# A minibinder at a strand edge of GK19388

The target is GK19388, a protein from Drosophila willistoni, represented by a sequence that may be a single domain. Its site is an exposed strand edge flanked by a helix and several loops. The binder has 63 residues. All structures and effects on binding described here come from computation, not experiment.

Target sequence: MGAHLASPHNFKEFNHLREVANKRRSYWLDINDLGKEGEYVSETTGMPSDFLLFQPNEPRNLNDSQHCIRLVDSEMDDEVCSSKFYFICELY

Starting binder: RRLLLPVPPPPEDIPEGAEYIAPVPPLDPDDPDERYAVVRKERGRLRVVAVNVSEEEARRLVR

Here is the predicted structure of the unmutated complex.
């Protein structure tokens, strides 16, 4: 069965996530740079992410401990991977 | 067409390899039954291992 963490590939798909997300909640996406700092990959594909949309000046302020990407307040942000957030699962 | 399913985090931290049961909206909006997902922690991340199951089925699956 095809189920994985939300994996937006373009602005249209990202907007779809924004529509289902509660703005006051954080949601994990399948994007991280755990394998190599500064290289954000999709865990679903194992390939570099097709789409990143950080707030202005983000993720400039990484503390070498924030390697996972969340959706929060309609934008992408990096956070500590052990943080307890909701996630969005994509189903086919 | 993809379906998007928000899944809550575990109520308490769970160890690596452990699973938890999360209430989720039914895949069919006309479905009157409560639906659940079973989620496993793998390599520090959460992965859905079953979705749209009854509570009873989820409890059999989780370990």
């Amino acid at each position: 069965m095809g189920a994985h963490l939300a994996s937006p590939h373009n602005f249209k798909e990202f907007n779809h996530l924004r529509e289902v997300a509660n703005k006051r909640r954080s949601y994990w996406l399948d994007i991280n740079d755990l394998g190599k700092e500064g290289e954000y990959v999709s865990e679903t594909t194992g390939m570099p992410s097709d789409f990143l949309l950080f707030q202005p000046n983000e993720p400039r302020n990484l503390n070498d401990s924030q390697h996972c990407i969340r959706l929060v307040d309609s934008e992408m942000d990096d956070e500590v991977c052990s943080s307890k957030f909701y996630f969005i699962c994509e189903l086919y | 067409r993809r379906l998007l399913l928000p899944v809550p985090p575990p109520p308490e931290d769970i160890p690596e390899g452990a699973e938890y049961i999360a209430p989720v909206p039914p895949l069919d909006p006309d479905d009157p039954d409560e639906r659940y997902a079973v989620v496993r922690k793998e390599r520090g991340r959460l992965r859905v291992v079953a979705v749209n199951v009854s509570e009873e089925e989820a409890r059999r699956l989780v370990r």

Binder L3, L5 and V7 form backbone hydrogen bonds with target L91, C89 and F87, respectively. Binder L4 sits between the target's helix and strand, while binder P8 to P11 run along target K84, F85 and Y86. Each design is compared with the parent sequence, meaning the best one up to that point.

## The paired strand and its neighboring loops

Design 1 combines L5V and E12S and is predicted to boost binding. Binder V5 keeps the backbone bond to target C89 but lacks leucine's contact with target L91. Loop position 12 only grazes target K84 in either form. Binder R2 gains hydrogen bonds to target H16 and the E13 backbone, and binder P6 meets target V20. Valine's preference for strands may help, although the substitutions are not separated. Both enter the parent sequence.

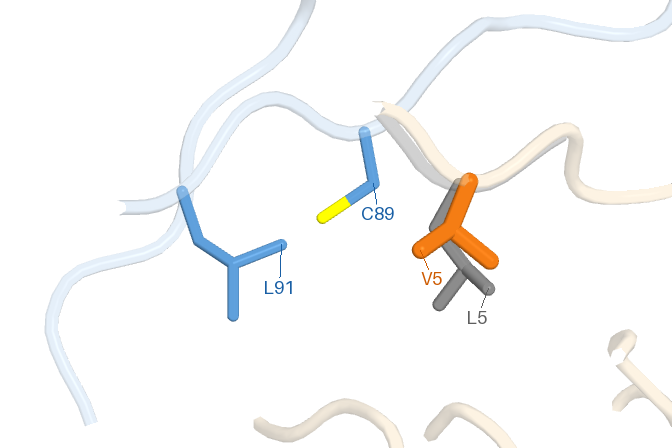
Binder L5V beside target C89 and L91, with the old side chain gray, the new one orange and target residues blue. Only one of the repeated predictions is pictured each time, with dashes for its possible hydrogen bonds; the text goes by what most predictions agree on, which may be fewer bonds.

Design 2, with R2Q and V5L, leaves predicted binding about the same. Glutamine trades arginine's salt bridges to target E13 and E90 for a hydrogen bond to E90, and no longer reaches target H16 or Y92. Binder L5 retains the backbone bond to target C89. Neither the charge at position 2 nor valine at position 5 appears essential, and the parent sequence stands.

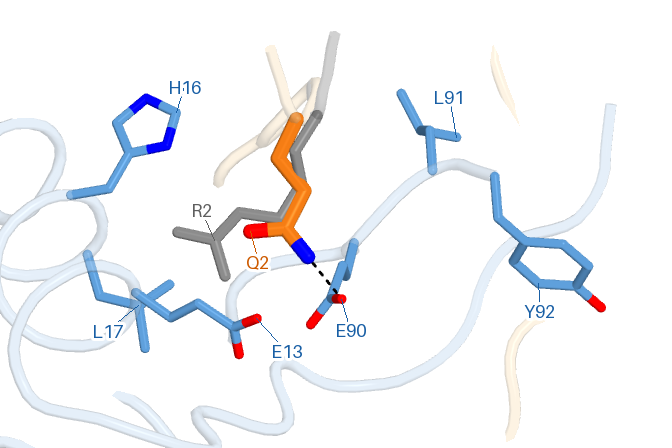
Binder R2Q near target E13, H16, E90 and Y92.

In design 3, P9L with L27W is computed to be strongly unfavorable. Binder P9 rests against target K84, F85 and Y86, whereas leucine merely brushes F87. In another binder loop, tryptophan loses the contact that L27 makes with target L91, and the whole binder shifts. Proline's rigid ring may shape the chain to fit this surface, but either substitution could be responsible. Neither is kept.

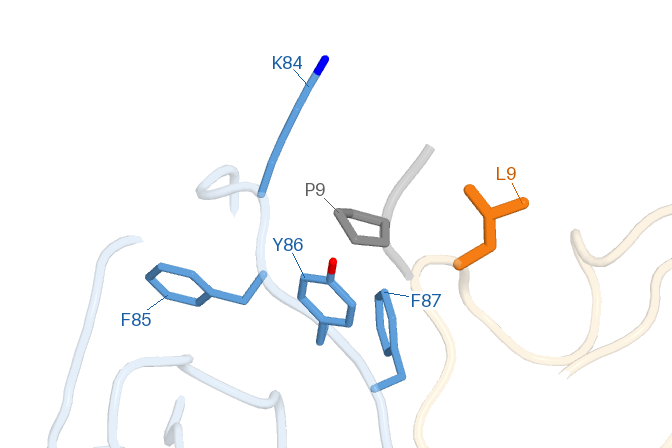
Binder P9L alongside target K84, F85, Y86 and F87.

Design 4 carries S12W and L27G, which together are predicted to diminish binding sharply. Tryptophan, despite its size, remains at the fringe of target K84. Glycine removes the side chain that meets target L91, and binder R2 loses its hydrogen bonds to target H16 and the E13 backbone. Lost packing and a looser loop are plausible causes, and the pair is discarded.

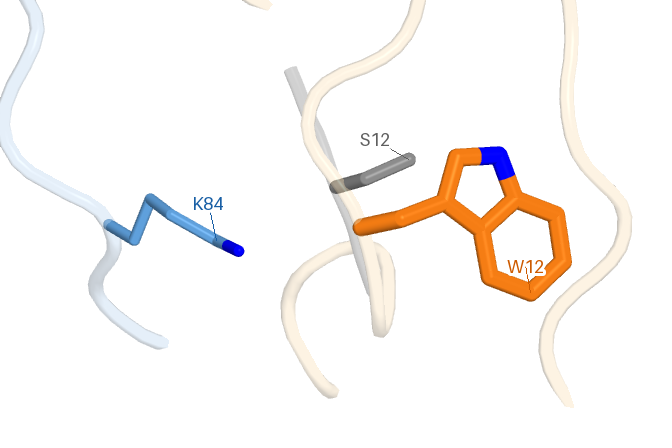
Binder S12W near target K84.

## Around target R25, Y27 and Y86

Design 5 introduces P8L, P25E and V39A, a combination computed to be favorable. Binder L8 lies against target Y86, as proline does in the parent sequence. Binder P25 has no lasting target contact, but glutamate in this loop forms a salt bridge with target R25 and a hydrogen bond with target Y27. The smaller A39, in the binder's third strand, largely withdraws from target F87. A carboxylate suits the neighboring arginine and tyrosine, making it a plausible but unproven source of the gain. All three substitutions carry forward.

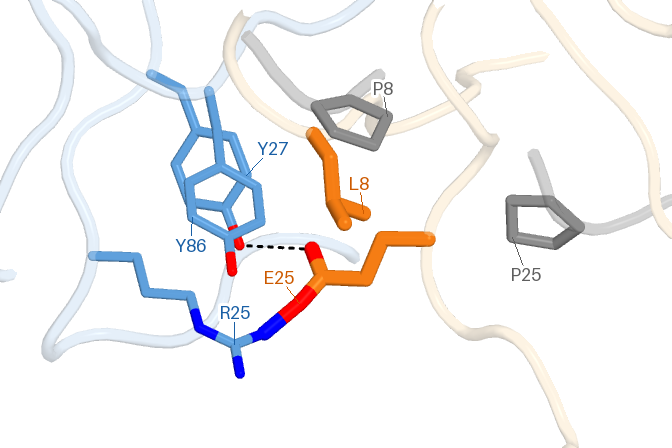
Binder P8L and P25E with target R25, Y27 and Y86.

For design 6, P11D, S12E and A50L are predicted to diminish binding greatly. In the parent sequence, positions 11 and 12 only skim target K84, and A50 in the fourth strand has no stable target contact. The variant cannot be placed reliably, so contacts do not explain the loss. It is set aside.

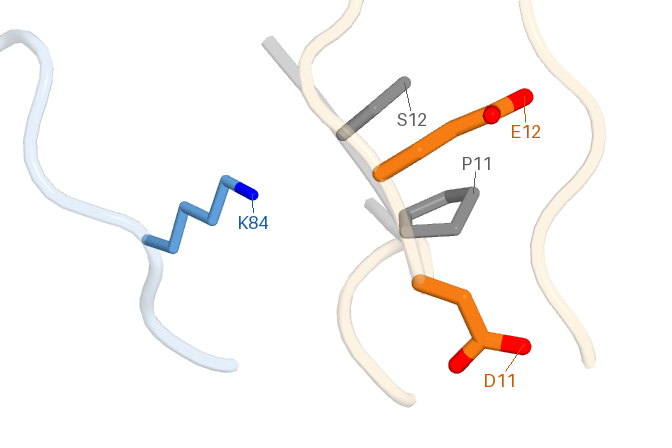
Binder S12E and P11D near target K84.

## Along the hydrophobic ridge

Design 7 brings together L4F, V5L and P9L and is computed to be highly unfavorable. No dependable bound arrangement emerges. The parent's L4 nestles among target H16, L17, V20, I88 and E90, where a broad aromatic ring may fit poorly, and its P9 covers target F85 and Y86. Since design 2 tolerates V5L, the other two substitutions are the likelier causes. None is retained.

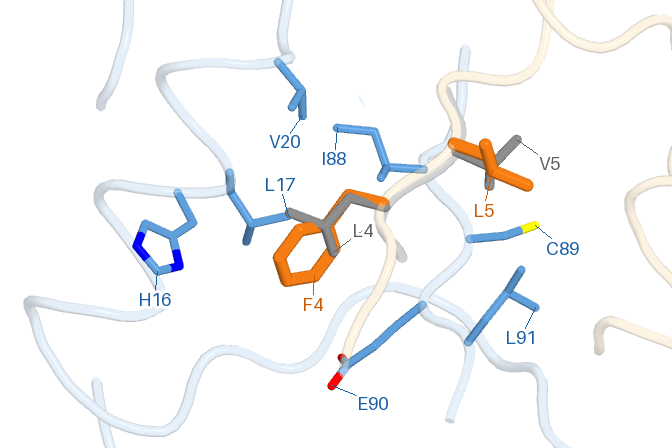
Binder L4F and V5L among target H16, L17, V20, I88 and C89.

Pairing L3E with P9I in design 8 is predicted to diminish binding severely. The parent's L3 both packs against target L91 and bonds to its backbone, but the variant's position is too uncertain to assign contacts. Isoleucine preserves the nonpolar character of position 9 without proline's backbone constraint, which may matter beside target F85 and Y86. The parent sequence is unchanged.

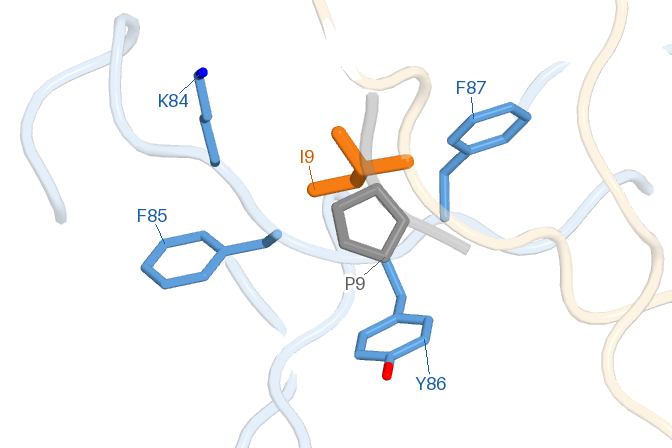
Binder P9I near target K84, F85, Y86 and F87.

Design 9, comprising P6I, L8M and E55A, is computed to be unfavorable. Binder I6 keeps contact with target V20 and also reaches Y27, while binder M8 stays on target Y86. Position 55, in the binder's helix, engages the target in neither form. These contacts offer no clear reason for the decline, and the substitutions are dropped.

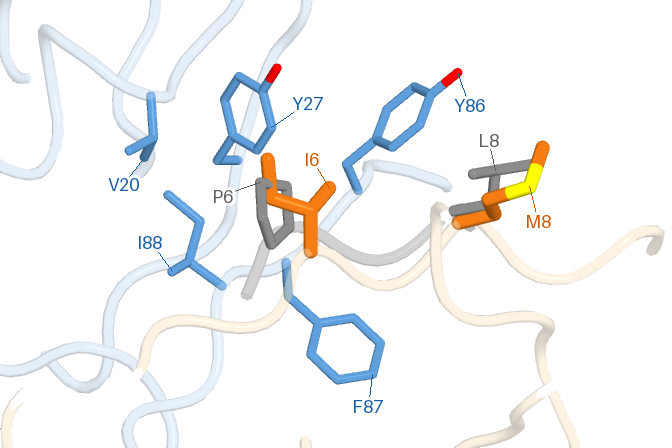
Binder P6I and L8M with target V20, Y27 and Y86.

## The strand edge and its rim

Y20N and E25Q make up design 10, which is predicted to diminish binding markedly. The model yields no trustworthy placement. Glutamine can still form hydrogen bonds but lacks the charge for a salt bridge with target R25. Binder Y20, in the second strand, hardly meets target F87, though its ring might support the binder's own fold. Either loss could matter, and neither substitution is adopted.

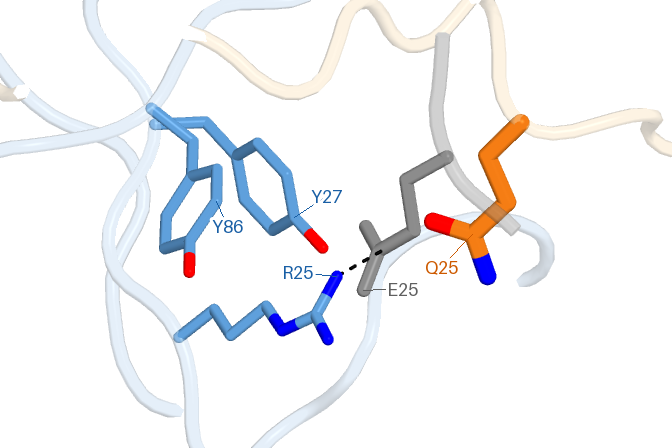
Binder E25Q near target R25, Y27 and Y86.

Design 11 joins L3E to V49L and is computed to be roughly neutral. Binder E3 preserves both the backbone bond and the packing with target L91, consistent with an interaction that depends little on side-chain identity. Position 49, in the fourth strand, loses only a faint contact with target M1. This tolerance points to P9I as the main liability in design 8. The parent sequence stays.

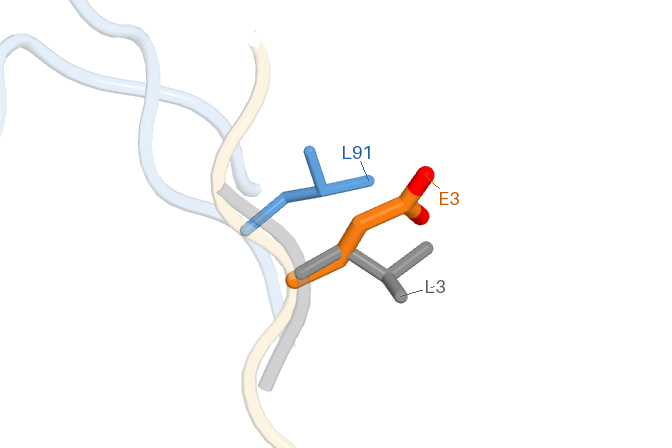
Binder L3E beside target L91.

With V7A and P11L, design 12 is computed to be strongly unfavorable. Its bound geometry is unresolved. The parent's V7 meets target F87 through both backbone and side chain, whereas its P11 only grazes target K84. Alanine offers less nonpolar surface and favors strands less than valine, although freeing the loop at position 11 could also contribute. Both substitutions are left behind.

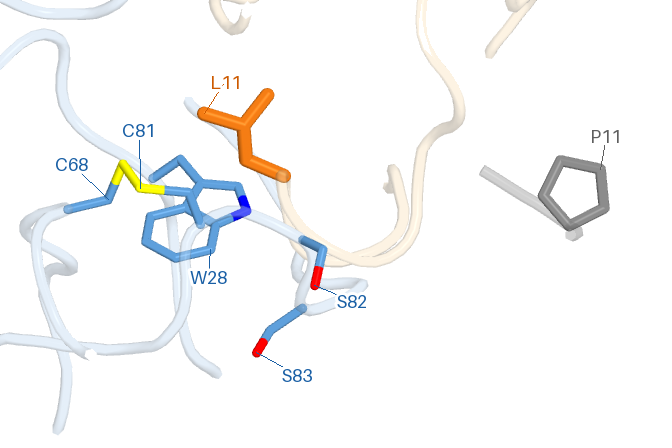
Binder P11L, laid onto the parent's pose, near target W28, C68, C81 and S82.

Design 13 contains E25P, G44T and V51L and is predicted to diminish binding greatly. It has no reliable modelled complex. Proline removes the charge facing target R25, threonine adds a branched side chain to a loop near target C81, and leucine reshapes a fourth-strand residue that rests on target C89 and L91. Their effects cannot be separated, and none carries forward.

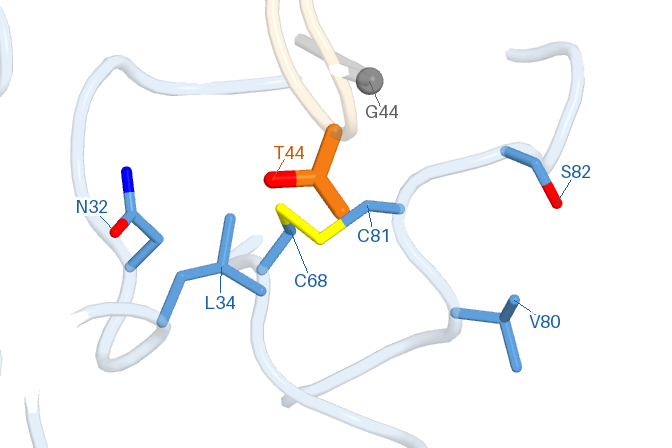
Binder G44T, superimposed on the parent's pose, near target N32, L34 and C81.

In design 14, the set V5L, V7A and E25R is computed to be very unfavorable. The binder's placement is again uncertain. Trimming the side chain against target F87 and putting a positive charge opposite target R25 are both plausible costs. The parent sequence remains in place.

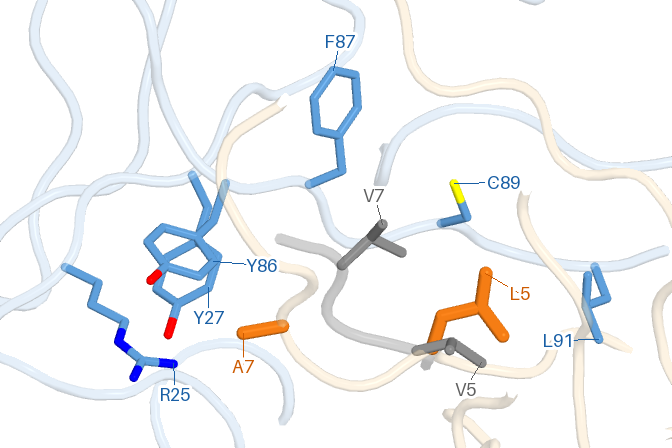
Binder V5L and V7A along target F87, C89 and L91.

Design 15 couples R2K with E25R and is predicted to diminish binding. Binder K2 keeps the salt bridge to target E90 and adds one to E13. Arginine at binder position 25 loses glutamate's links to target R25 and Y27, making the charge reversal the likelier cause. The decline is milder than in design 14, which hints at an added cost from V7A there. This pair is not kept.

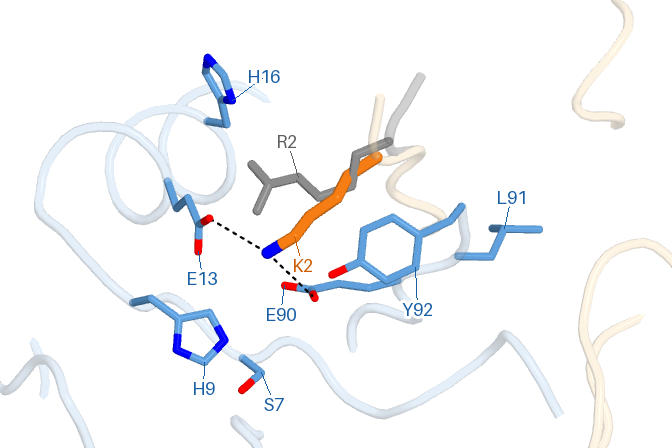
Binder R2K near target E13, E90 and Y92.

## From the target helix to the L34 and K84 loops

Design 16, with L3E and G44L, is predicted to boost binding. Binder E3 maintains the backbone bond and packing with target L91. Where glycine scarcely reaches target C81, binder L44 supplies a nonpolar side chain against target L34. Binder R1 also gains a hydrogen bond to target H16 and a salt bridge to E19. The neutral result of design 11 suggests that the new leucine contact contributes, although G44L is never tested alone. Both substitutions join the parent sequence.

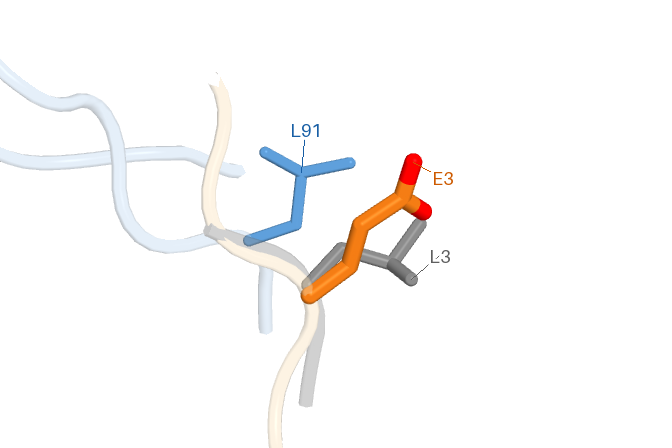
Binder L3E next to target L91.

L4Y and P10Y, in design 17, are computed to be strongly unfavorable. Binder Y4 remains between the target's helix and strand but exchanges contact with target V20 for A6. Binder Y10 only skims target K84, F85 and F87, whereas proline rests on K84. A larger, more polar residue may suit the leucine pocket poorly, and the loop may lose useful rigidity. Neither substitution is retained.

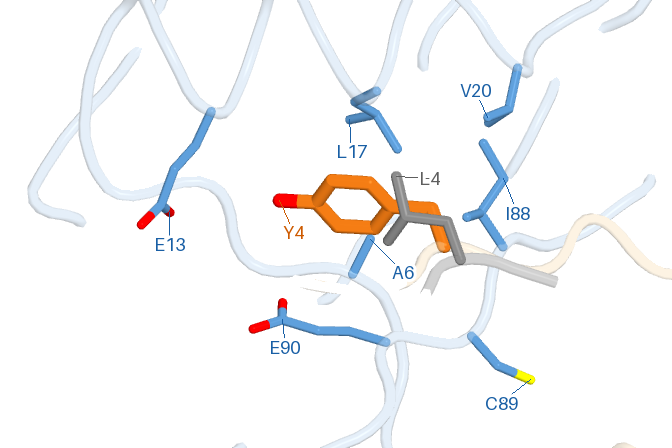
Binder L4Y among target A6, L17, V20, I88 and E90.

Design 18 combines V7A and P9V and is predicted to diminish binding steeply. No credible placement is found. The substitutions shorten the side chain facing target F87 and remove the ring against target F85 and Y86. The result agrees with earlier changes at these positions without apportioning the loss, and the parent sequence stands.

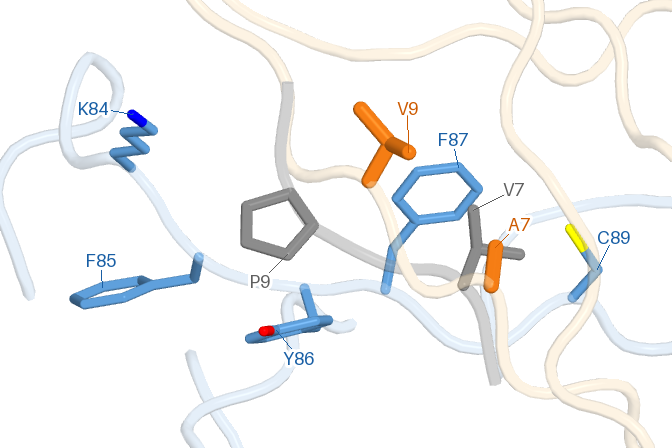
Binder V7A and P9V alongside target F85, Y86 and F87.

## The interface as a whole

Design 16 is the best overall and is computed to be far more favorable than the starting binder. It carries L3E, L5V, P8L, E12S, P25E, V39A and G44L.

Final binder: RRELVPVLPPPSDIPEGAEYIAPVEPLDPDDPDERYAVARKERLRLRVVAVNVSEEEARRLVR

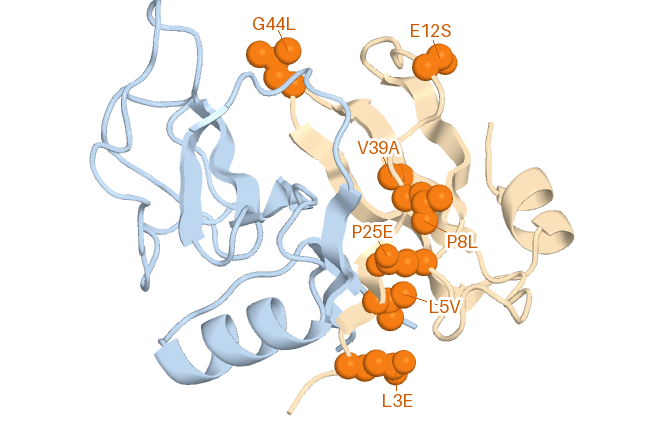
The final complex, with the target pale blue, the binder pale orange and side chains that differ from the start shown as orange spheres.

The predictions favor a binder whose positions 3, 5 and 7 pair with the backbone of target L91, C89 and F87. Position 3 accepts leucine or glutamate, and position 5 valine or leucine. The best designs retain leucine at position 4 beside the target helix, valine at position 7 on target F87, and proline at position 9 on target F85 and Y86. Around this core, the predictions favor glutamate at position 25 facing target R25 and leucine at position 44 against target L34. The binder's fourth strand adds nonpolar cover through L46, V48 and V51, while its R45 pairs with target E43.

The substitutions to avoid are aromatic residues at position 4, alanine at position 7, replacements for the prolines at positions 9 to 11, and loss of the negative charge at position 25. Each caution is inferred from designs with several substitutions, so the evidence is firmest where the pattern recurs, at positions 7, 9 and 25.